# Fitting a nanobody to an archaeal Mut7-C RNase domain

This site on an archaeal Mut7-C RNase domain-containing protein mixes lysines and arginines with aromatic and aliphatic side chains, mostly on helices. The chemical problem is to cover the greasy surface without stranding the charges beside it, which need either water or a partner.

Target sequence: MKFIADGMLGKLTRWLRMLGHNVKYSNKLDDTQLIKIAKKEHRTLLTRDLELYQQATAKGINALYLKGKTEAGKLAELAEKFKIKLEIDMATSRCPKCNTRIKPVSKETIADKVEKSTFQFYNNFWECPKCGQIYWQGAHWKRIRKTLEEAKKILEKSKRKKRNEN

Starting nanobody: EVQLVESGGGLVKPGGSLRLSCAASGFDFDDDENFWFRQAPGKEREFVSAIIDRDRTVYADSVKGRFTISRDNAKNSLYLQMNSLRAEDTAVYYCVTILWEDFDWVKYWGQGTLVTVSS

All structures and binding outcomes here are computed predictions, not experimental measurements. Numbering runs sequentially along each chain and follows no antibody scheme. Residues belong to the nanobody unless marked as the target's. Each design is made from the template, meaning the best design so far.

## 1. Ile52 to Leu, Thr57 to Ser

Both swaps are in CDR2, where Ile52 rests against target Phe121 and Thr57 just grazes it. The design scores below the template. It yields no reliable bound model, so the new contacts are unknown, and this pair alone cannot show which swap matters.

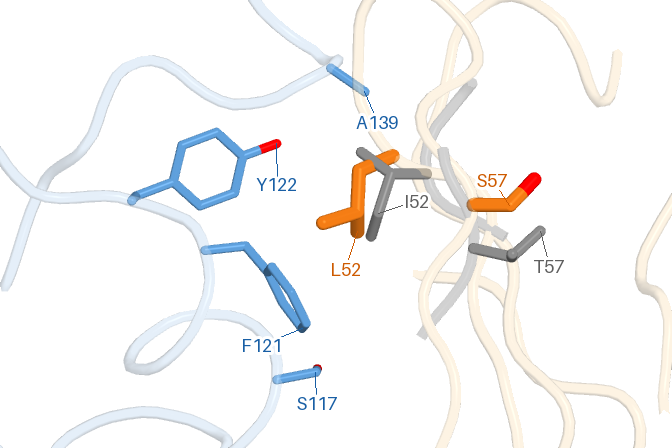
Ile52 to Leu and Thr57 to Ser near target Phe121 and Tyr122, with old side chains gray, new ones orange and target residues blue. Each close-up shows one of several predicted models, with close polar atoms joined by dashes; the text goes by what most predictions agree on, which may be fewer bonds.

## 2. Glu33 to Asp, Trp100 to Leu, Asp102 to Asn

Glu33 in CDR1 hydrogen-bonds to the backbone of target Ala139. In CDR3, Trp100 lies against target Trp15, His140, Arg143 and Ile144, while Asp102 touches target Lys11 and hydrogen-bonds to target Arg14 and Trp15. The result scores far below the template. No dependable pose emerges, and with three interface residues changed, the loss cannot be assigned.

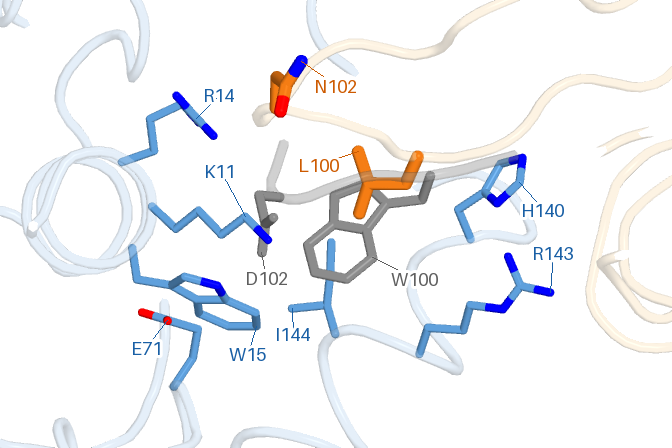
Asp102 to Asn and Trp100 to Leu, laid onto the template's pose, near target Lys11, Trp15 and His140.

## 3. Ile52 to Leu

Ile52, the CDR2 contact with target Phe121, now changes alone. This scores below the template, with an uncertain pose. Leucine is similarly greasy but branches farther from the backbone, so shape is the likely problem. This swap could account for design 1.

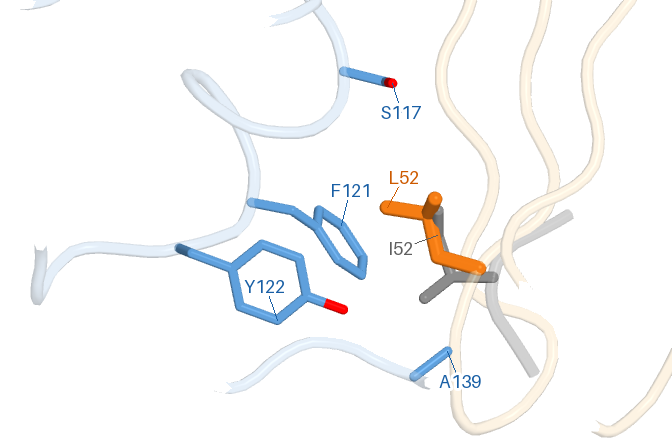
Ile52 to Leu beside target Ser117, Phe121 and Tyr122.

## 4. Glu33 to Ile, Ile98 to Thr, Phe103 to Val

Glu33 meets target Ala139, and Ile98 in CDR3 has no consistent partner. Phe103, also in CDR3, sits in a largely hydrophobic patch of target Arg14, Trp15, Met18, Ile88, Pro96 and Ile144. The combination scores far below the template and cannot be placed reliably. Valine is plausibly too small for that patch, though the other swaps may contribute.

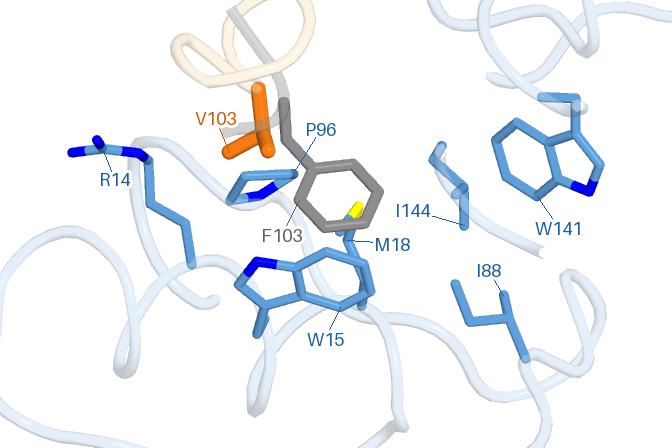
Phe103 to Val among target Trp15, Met18, Ile88 and Pro96.

## 5. Asp30 to Tyr, Asp32 to Trp

In CDR1, Asp30 makes no lasting contact, while Asp32 forms a salt bridge with target Arg143. The aromatic pair scores below the template. There is no trustworthy pose, but removing two acids near a basic helix probably weakens the predicted attraction.

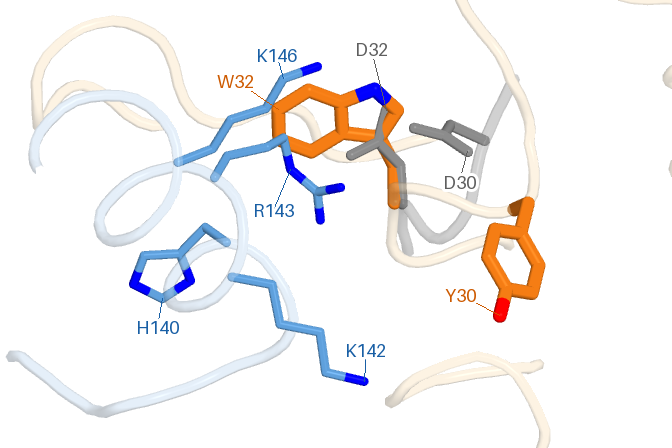
Asp32 to Trp and Asp30 to Tyr near target Lys142 and Arg143.

## 6. Leu99 to Gly

Leu99 in CDR3 only brushes target Arg143. Glycine scores about level with the template and is not kept. It has no stable contact itself, and others shift, with Glu33 giving up packing on target Ala139 and hydrogen-bonding to target Tyr122. The leucine side chain seems to contribute little.

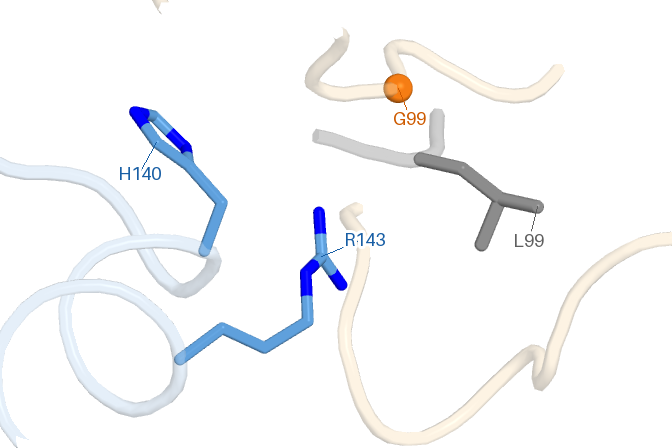
Leu99 to Gly near target His140 and Arg143.

## 7. Ile98 to Tyr, Trp105 to Tyr

Ile98 has no regular partner, whereas Trp105, farther along CDR3, leans on target Trp136 and His140. With two tyrosines, the design scores below the template. Its pose is unresolved, so crowding at 98 and poorer packing at 105 both remain possible.

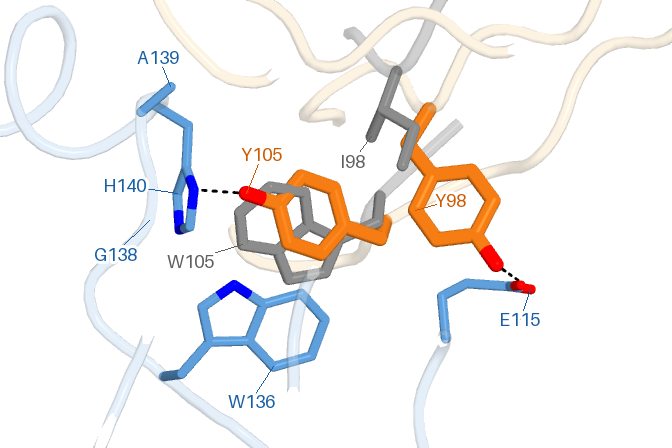
Trp105 to Tyr and Ile98 to Tyr near target Glu115, Trp136 and His140.

## 8. Phe103 to Trp, Trp105 to Phe

Phe103 occupies the patch around target Trp15 and Met18, and Trp105 covers target Trp136 and His140. Exchanging the rings gives a design that scores above the template and replaces it. Trp103 keeps the old contacts and also reaches target Trp141, while Phe105 retains only target His140. Elsewhere, Arg56 gains a hydrogen bond to target Tyr122 and Glu33 leaves target Ala139. Fuller coverage of the patch is a reasonable explanation, although neither swap is tested alone.

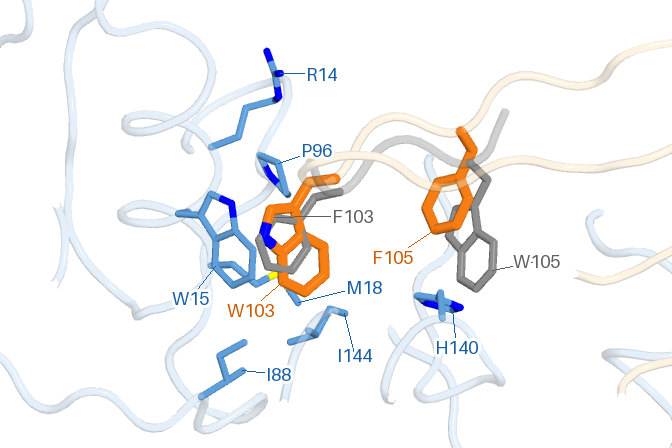
Phe103 to Trp and Trp105 to Phe with target Trp15, Met18, Pro96 and His140.

## 9. Tyr59 to Trp

Tyr59 in CDR2 makes glancing contact with target Lys116. The larger ring scores below the template. Trp59 merely skims target Gln120, Arg56 loses its bond to target Tyr122, and Val58 comes off target Lys116, although Phe47 regains target Ser117. The cost may be indirect, through a shift in how CDR2 sits.

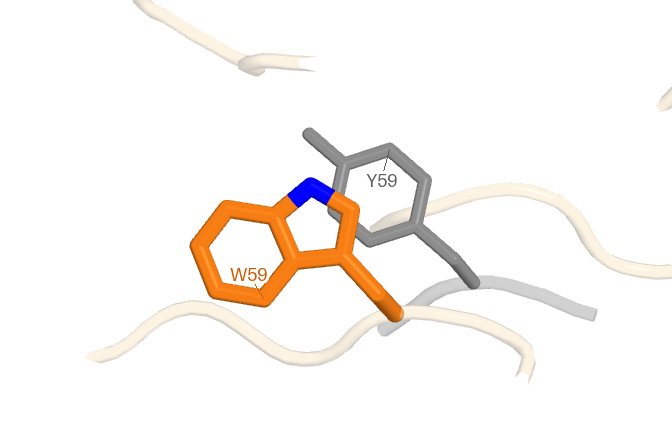
Tyr59 to Trp, with no target residue close enough to draw.

## 10. Asp31 to Glu, Ile98 to Glu, Asp102 to Ile

In this template, Asp31 of CDR1 pairs with target Lys142 and Ile98 touches target Glu115. Asp102 forms a salt bridge with target Lys11 and hydrogen bonds with target Arg14 and Trp15. The design scores far below the template, without a credible pose. An acid beside target Glu115 and a greasy group at polar position 102 are both suspects.

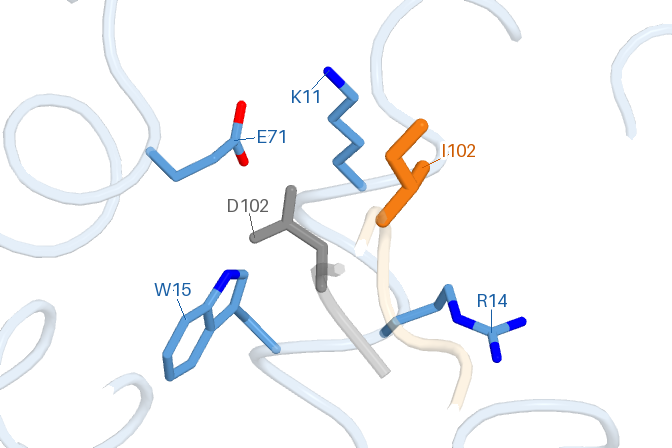
Asp102 to Ile near target Lys11, Arg14 and Trp15.

## 11. Ile52 to Asn, Val58 to Phe, Leu99 to Arg

Ile52 contacts target Ser117 and Phe121, its CDR2 neighbour Val58 spans target Lys116, Ser117, Gln120 and Phe121, and Leu99 has no firm contact. This set scores above the template, and all three swaps carry forward.

Asn52 stays against target Phe121 and hydrogen-bonds to target Tyr122, as Glu33 now does too. Phe58 offers a broader face to valine's former partners. These gains may outweigh Arg99's proximity to the like-charged target Arg143 and the loss of Asp31's salt bridge, but no single swap can take the credit.

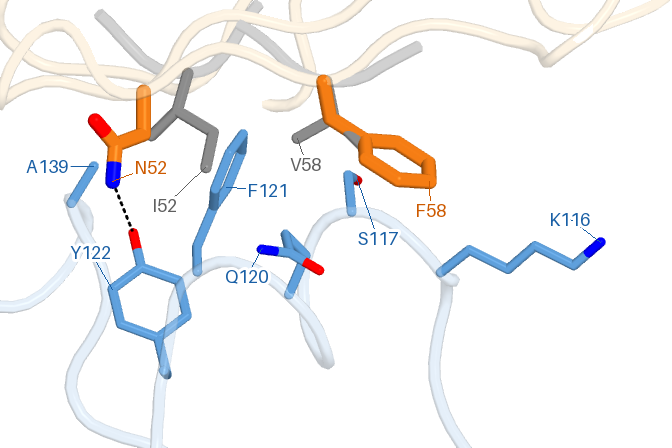
Val58 to Phe and Ile52 to Asn against target Lys116, Ser117, Phe121 and Tyr122.

## 12. Phe35 to His, Asp53 to Tyr, Trp103 to Met

Phe35 in CDR1 hardly reaches target Ser117, Asp53 in CDR2 forms a salt bridge with target Lys142, and Trp103 fills the hydrophobic patch. The variant scores below the template. His35 hydrogen-bonds to target Ser117, Tyr53 trades the salt bridge for packing around target Tyr122 and Gly138, and Met103 misses target Ile88 and Ile144. The new contacts apparently fail to repay the lost charge pair and coverage.

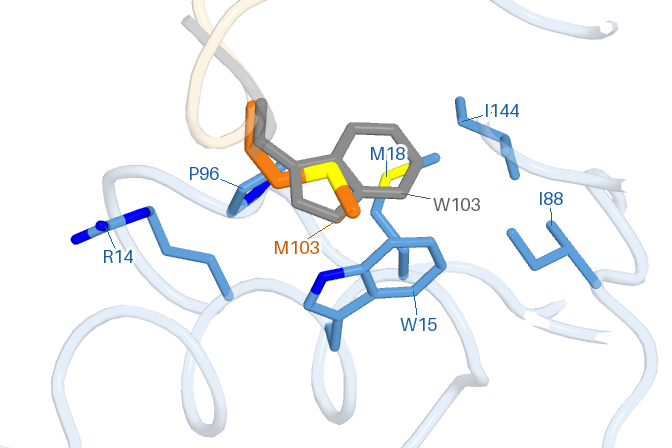
Trp103 to Met among target Trp15, Met18, Ile88 and Ile144.

## 13. Asp31 to Tyr, Glu33 to Arg, Trp103 to Arg

Asp31 lightly touches target Ala139, Lys142 and Arg143, Glu33 bonds to target Tyr122, and Trp103 lies in its patch. Together the swaps score far below the template, and no convincing pose results. Removing two acids and adding two arginines probably suits this basic site poorly, especially if one must be buried.

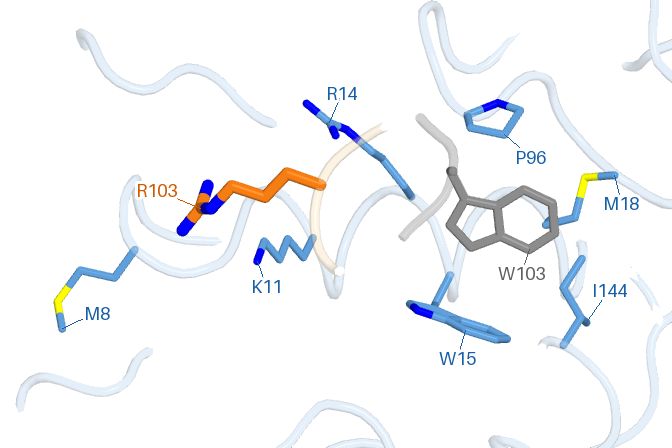
Trp103 to Arg, laid onto the template's pose, near target Lys11, Arg14, Trp15 and Met18.

## 14. Asp53 to Val, Trp103 to Met

Asp53 contacts target Ala139 and Lys142, while Trp103 reaches across to target Ile88 and Ile144. This pair scores far below the template and has no settled pose. Design 12 shares Met103 and loses less, suggesting that its Tyr53 or His35 compensates in a way valine cannot.

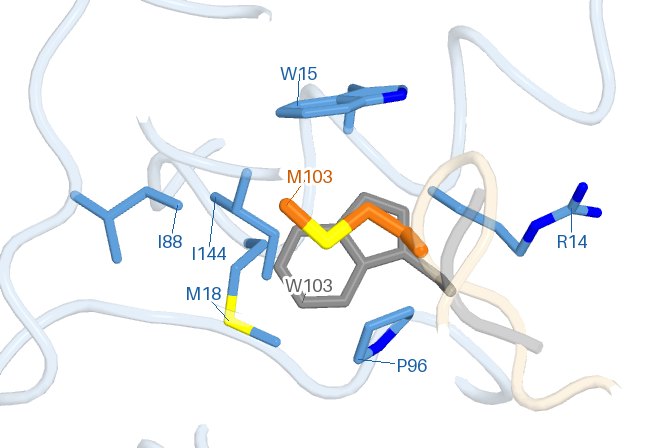
Trp103 to Met beside target Arg14, Trp15, Met18 and Pro96.

## 15. Asp102 to Asn

Asp102 holds a salt bridge to target Lys11 and a hydrogen bond to target Trp15. The amide scores roughly even with the template, which stays. Asn102 still touches target Lys11 and makes a backbone hydrogen bond with target Arg14, while Asp104 gains a salt bridge to target Lys97. One charge pair may be offsetting the loss of another.

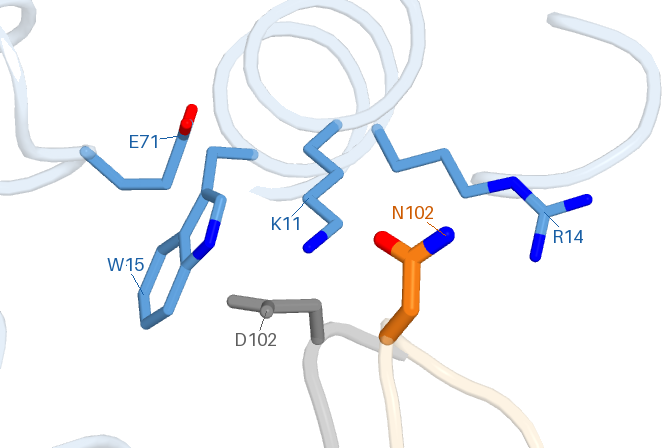
Asp102 to Asn near target Lys11, Arg14 and Trp15.

## 16. Phe29 to Leu, Ile98 to Leu, Asp102 to Asn

Neither Phe29 in CDR1 nor Ile98 now touches the target consistently, and Asp102 engages target Lys11 and Trp15. Scoring above the template, this design takes its place. The Asn102 backbone bond and Asp104 salt bridge reappear, and Asp31 settles against target Arg143. Since Asn102 alone is neutral, the gain probably involves one or both leucines. Neither has a persistent target contact to explain it.

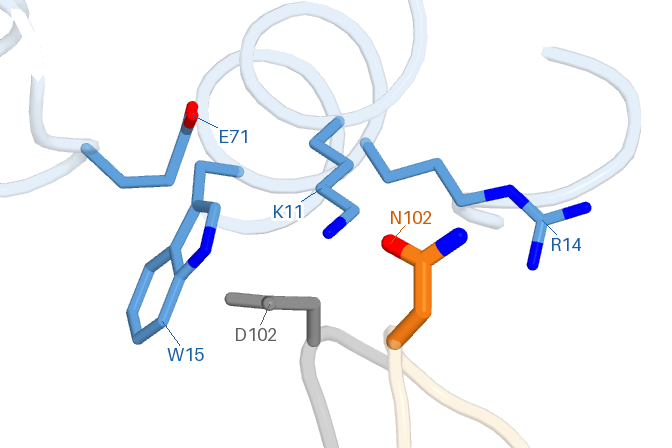
Asp102 to Asn with target Lys11, Arg14, Trp15 and Glu71.

## 17. Thr57 to Ser

Thr57 sits at the fringe of target Phe121. The design scores about the same as the template, and threonine is retained. Serine makes the same marginal contact, so the methyl group seems unimportant, even though Asn52 loses its bond to target Tyr122.

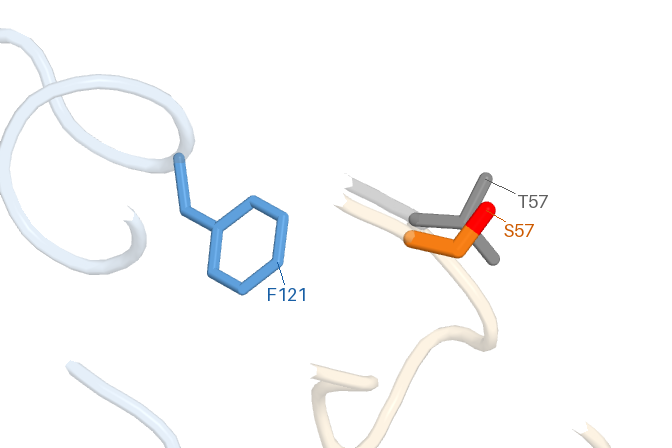
Thr57 to Ser beside target Phe121.

## 18. Trp100 to Leu

Trp100 presses on target His140 and Ile144 and has a backbone hydrogen bond with target Arg143. Leucine scores above the template and is kept. It preserves those contacts, while Asp30 gains a salt bridge to target Lys142, Glu33 bonds to target Thr118, and Phe35 meets target Glu115. The smaller side chain may let CDR1 seat better.

Two swaps from design 2 are now in place, so that earlier loss probably reflects Glu33 to Asp or the different surrounding sequence.

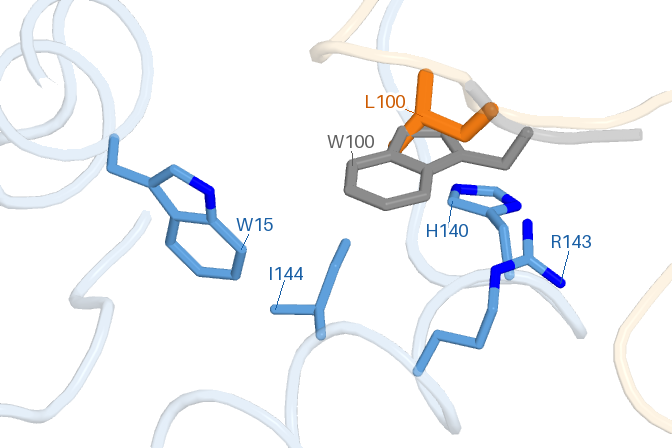
Trp100 to Leu near target Trp15, His140, Arg143 and Ile144.

## The resulting nanobody

Design 18 is the best overall and scores far above the start. It carries Leu29, Asn52, Phe58, Leu98, Arg99, Leu100, Asn102, Trp103 and Phe105.

Final sequence: EVQLVESGGGLVKPGGSLRLSCAASGFDLDDDENFWFRQAPGKEREFVSAINDRDRTFYADSVKGRFTISRDNAKNSLYLQMNSLRAEDTAVYYCVTLRLENWDFVKYWGQGTLVTVSS

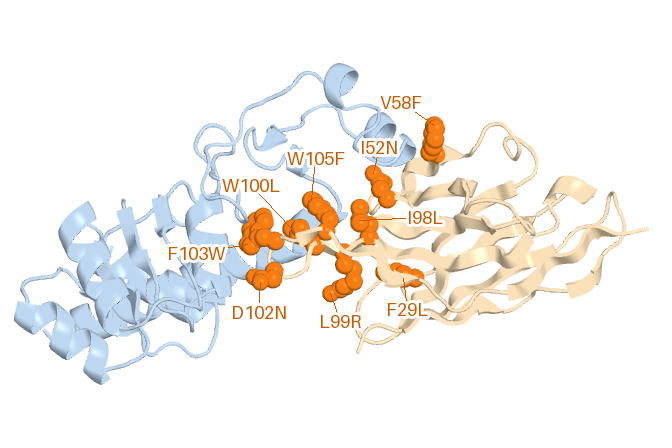
The final complex, with the target pale blue, the nanobody pale orange and side chains that differ from the start as orange spheres.

## What this target wants

The predictions favor a large aromatic at 103, covering the patch around target Trp15, Met18 and Ile144. Nearby, moderate bulk is enough, with leucine at 100 against target His140 and Ile144 and phenylalanine at 105 against target Trp136 and His140. Position 102 accepts an acid or its amide. In CDR2, the favored combination is a small amide at 52 and an aromatic at 58, around target Phe121 and Tyr122.

Polar partners surround this packing in the model. Asp30 and Asp53 meet target Lys142, Asp32 pairs with target Arg143, Asp104 with target Lys97, and Lys107 with target Glu115, while Glu33 bonds to target Thr118 and Tyr122.

The predictions disfavor leucine at 52 and tryptophan at 59, each tested alone. On the weaker evidence of combined swaps, they also argue against a nonaromatic residue at 103, a greasy one at 102, and replacing the acids at 32, 33 and 53.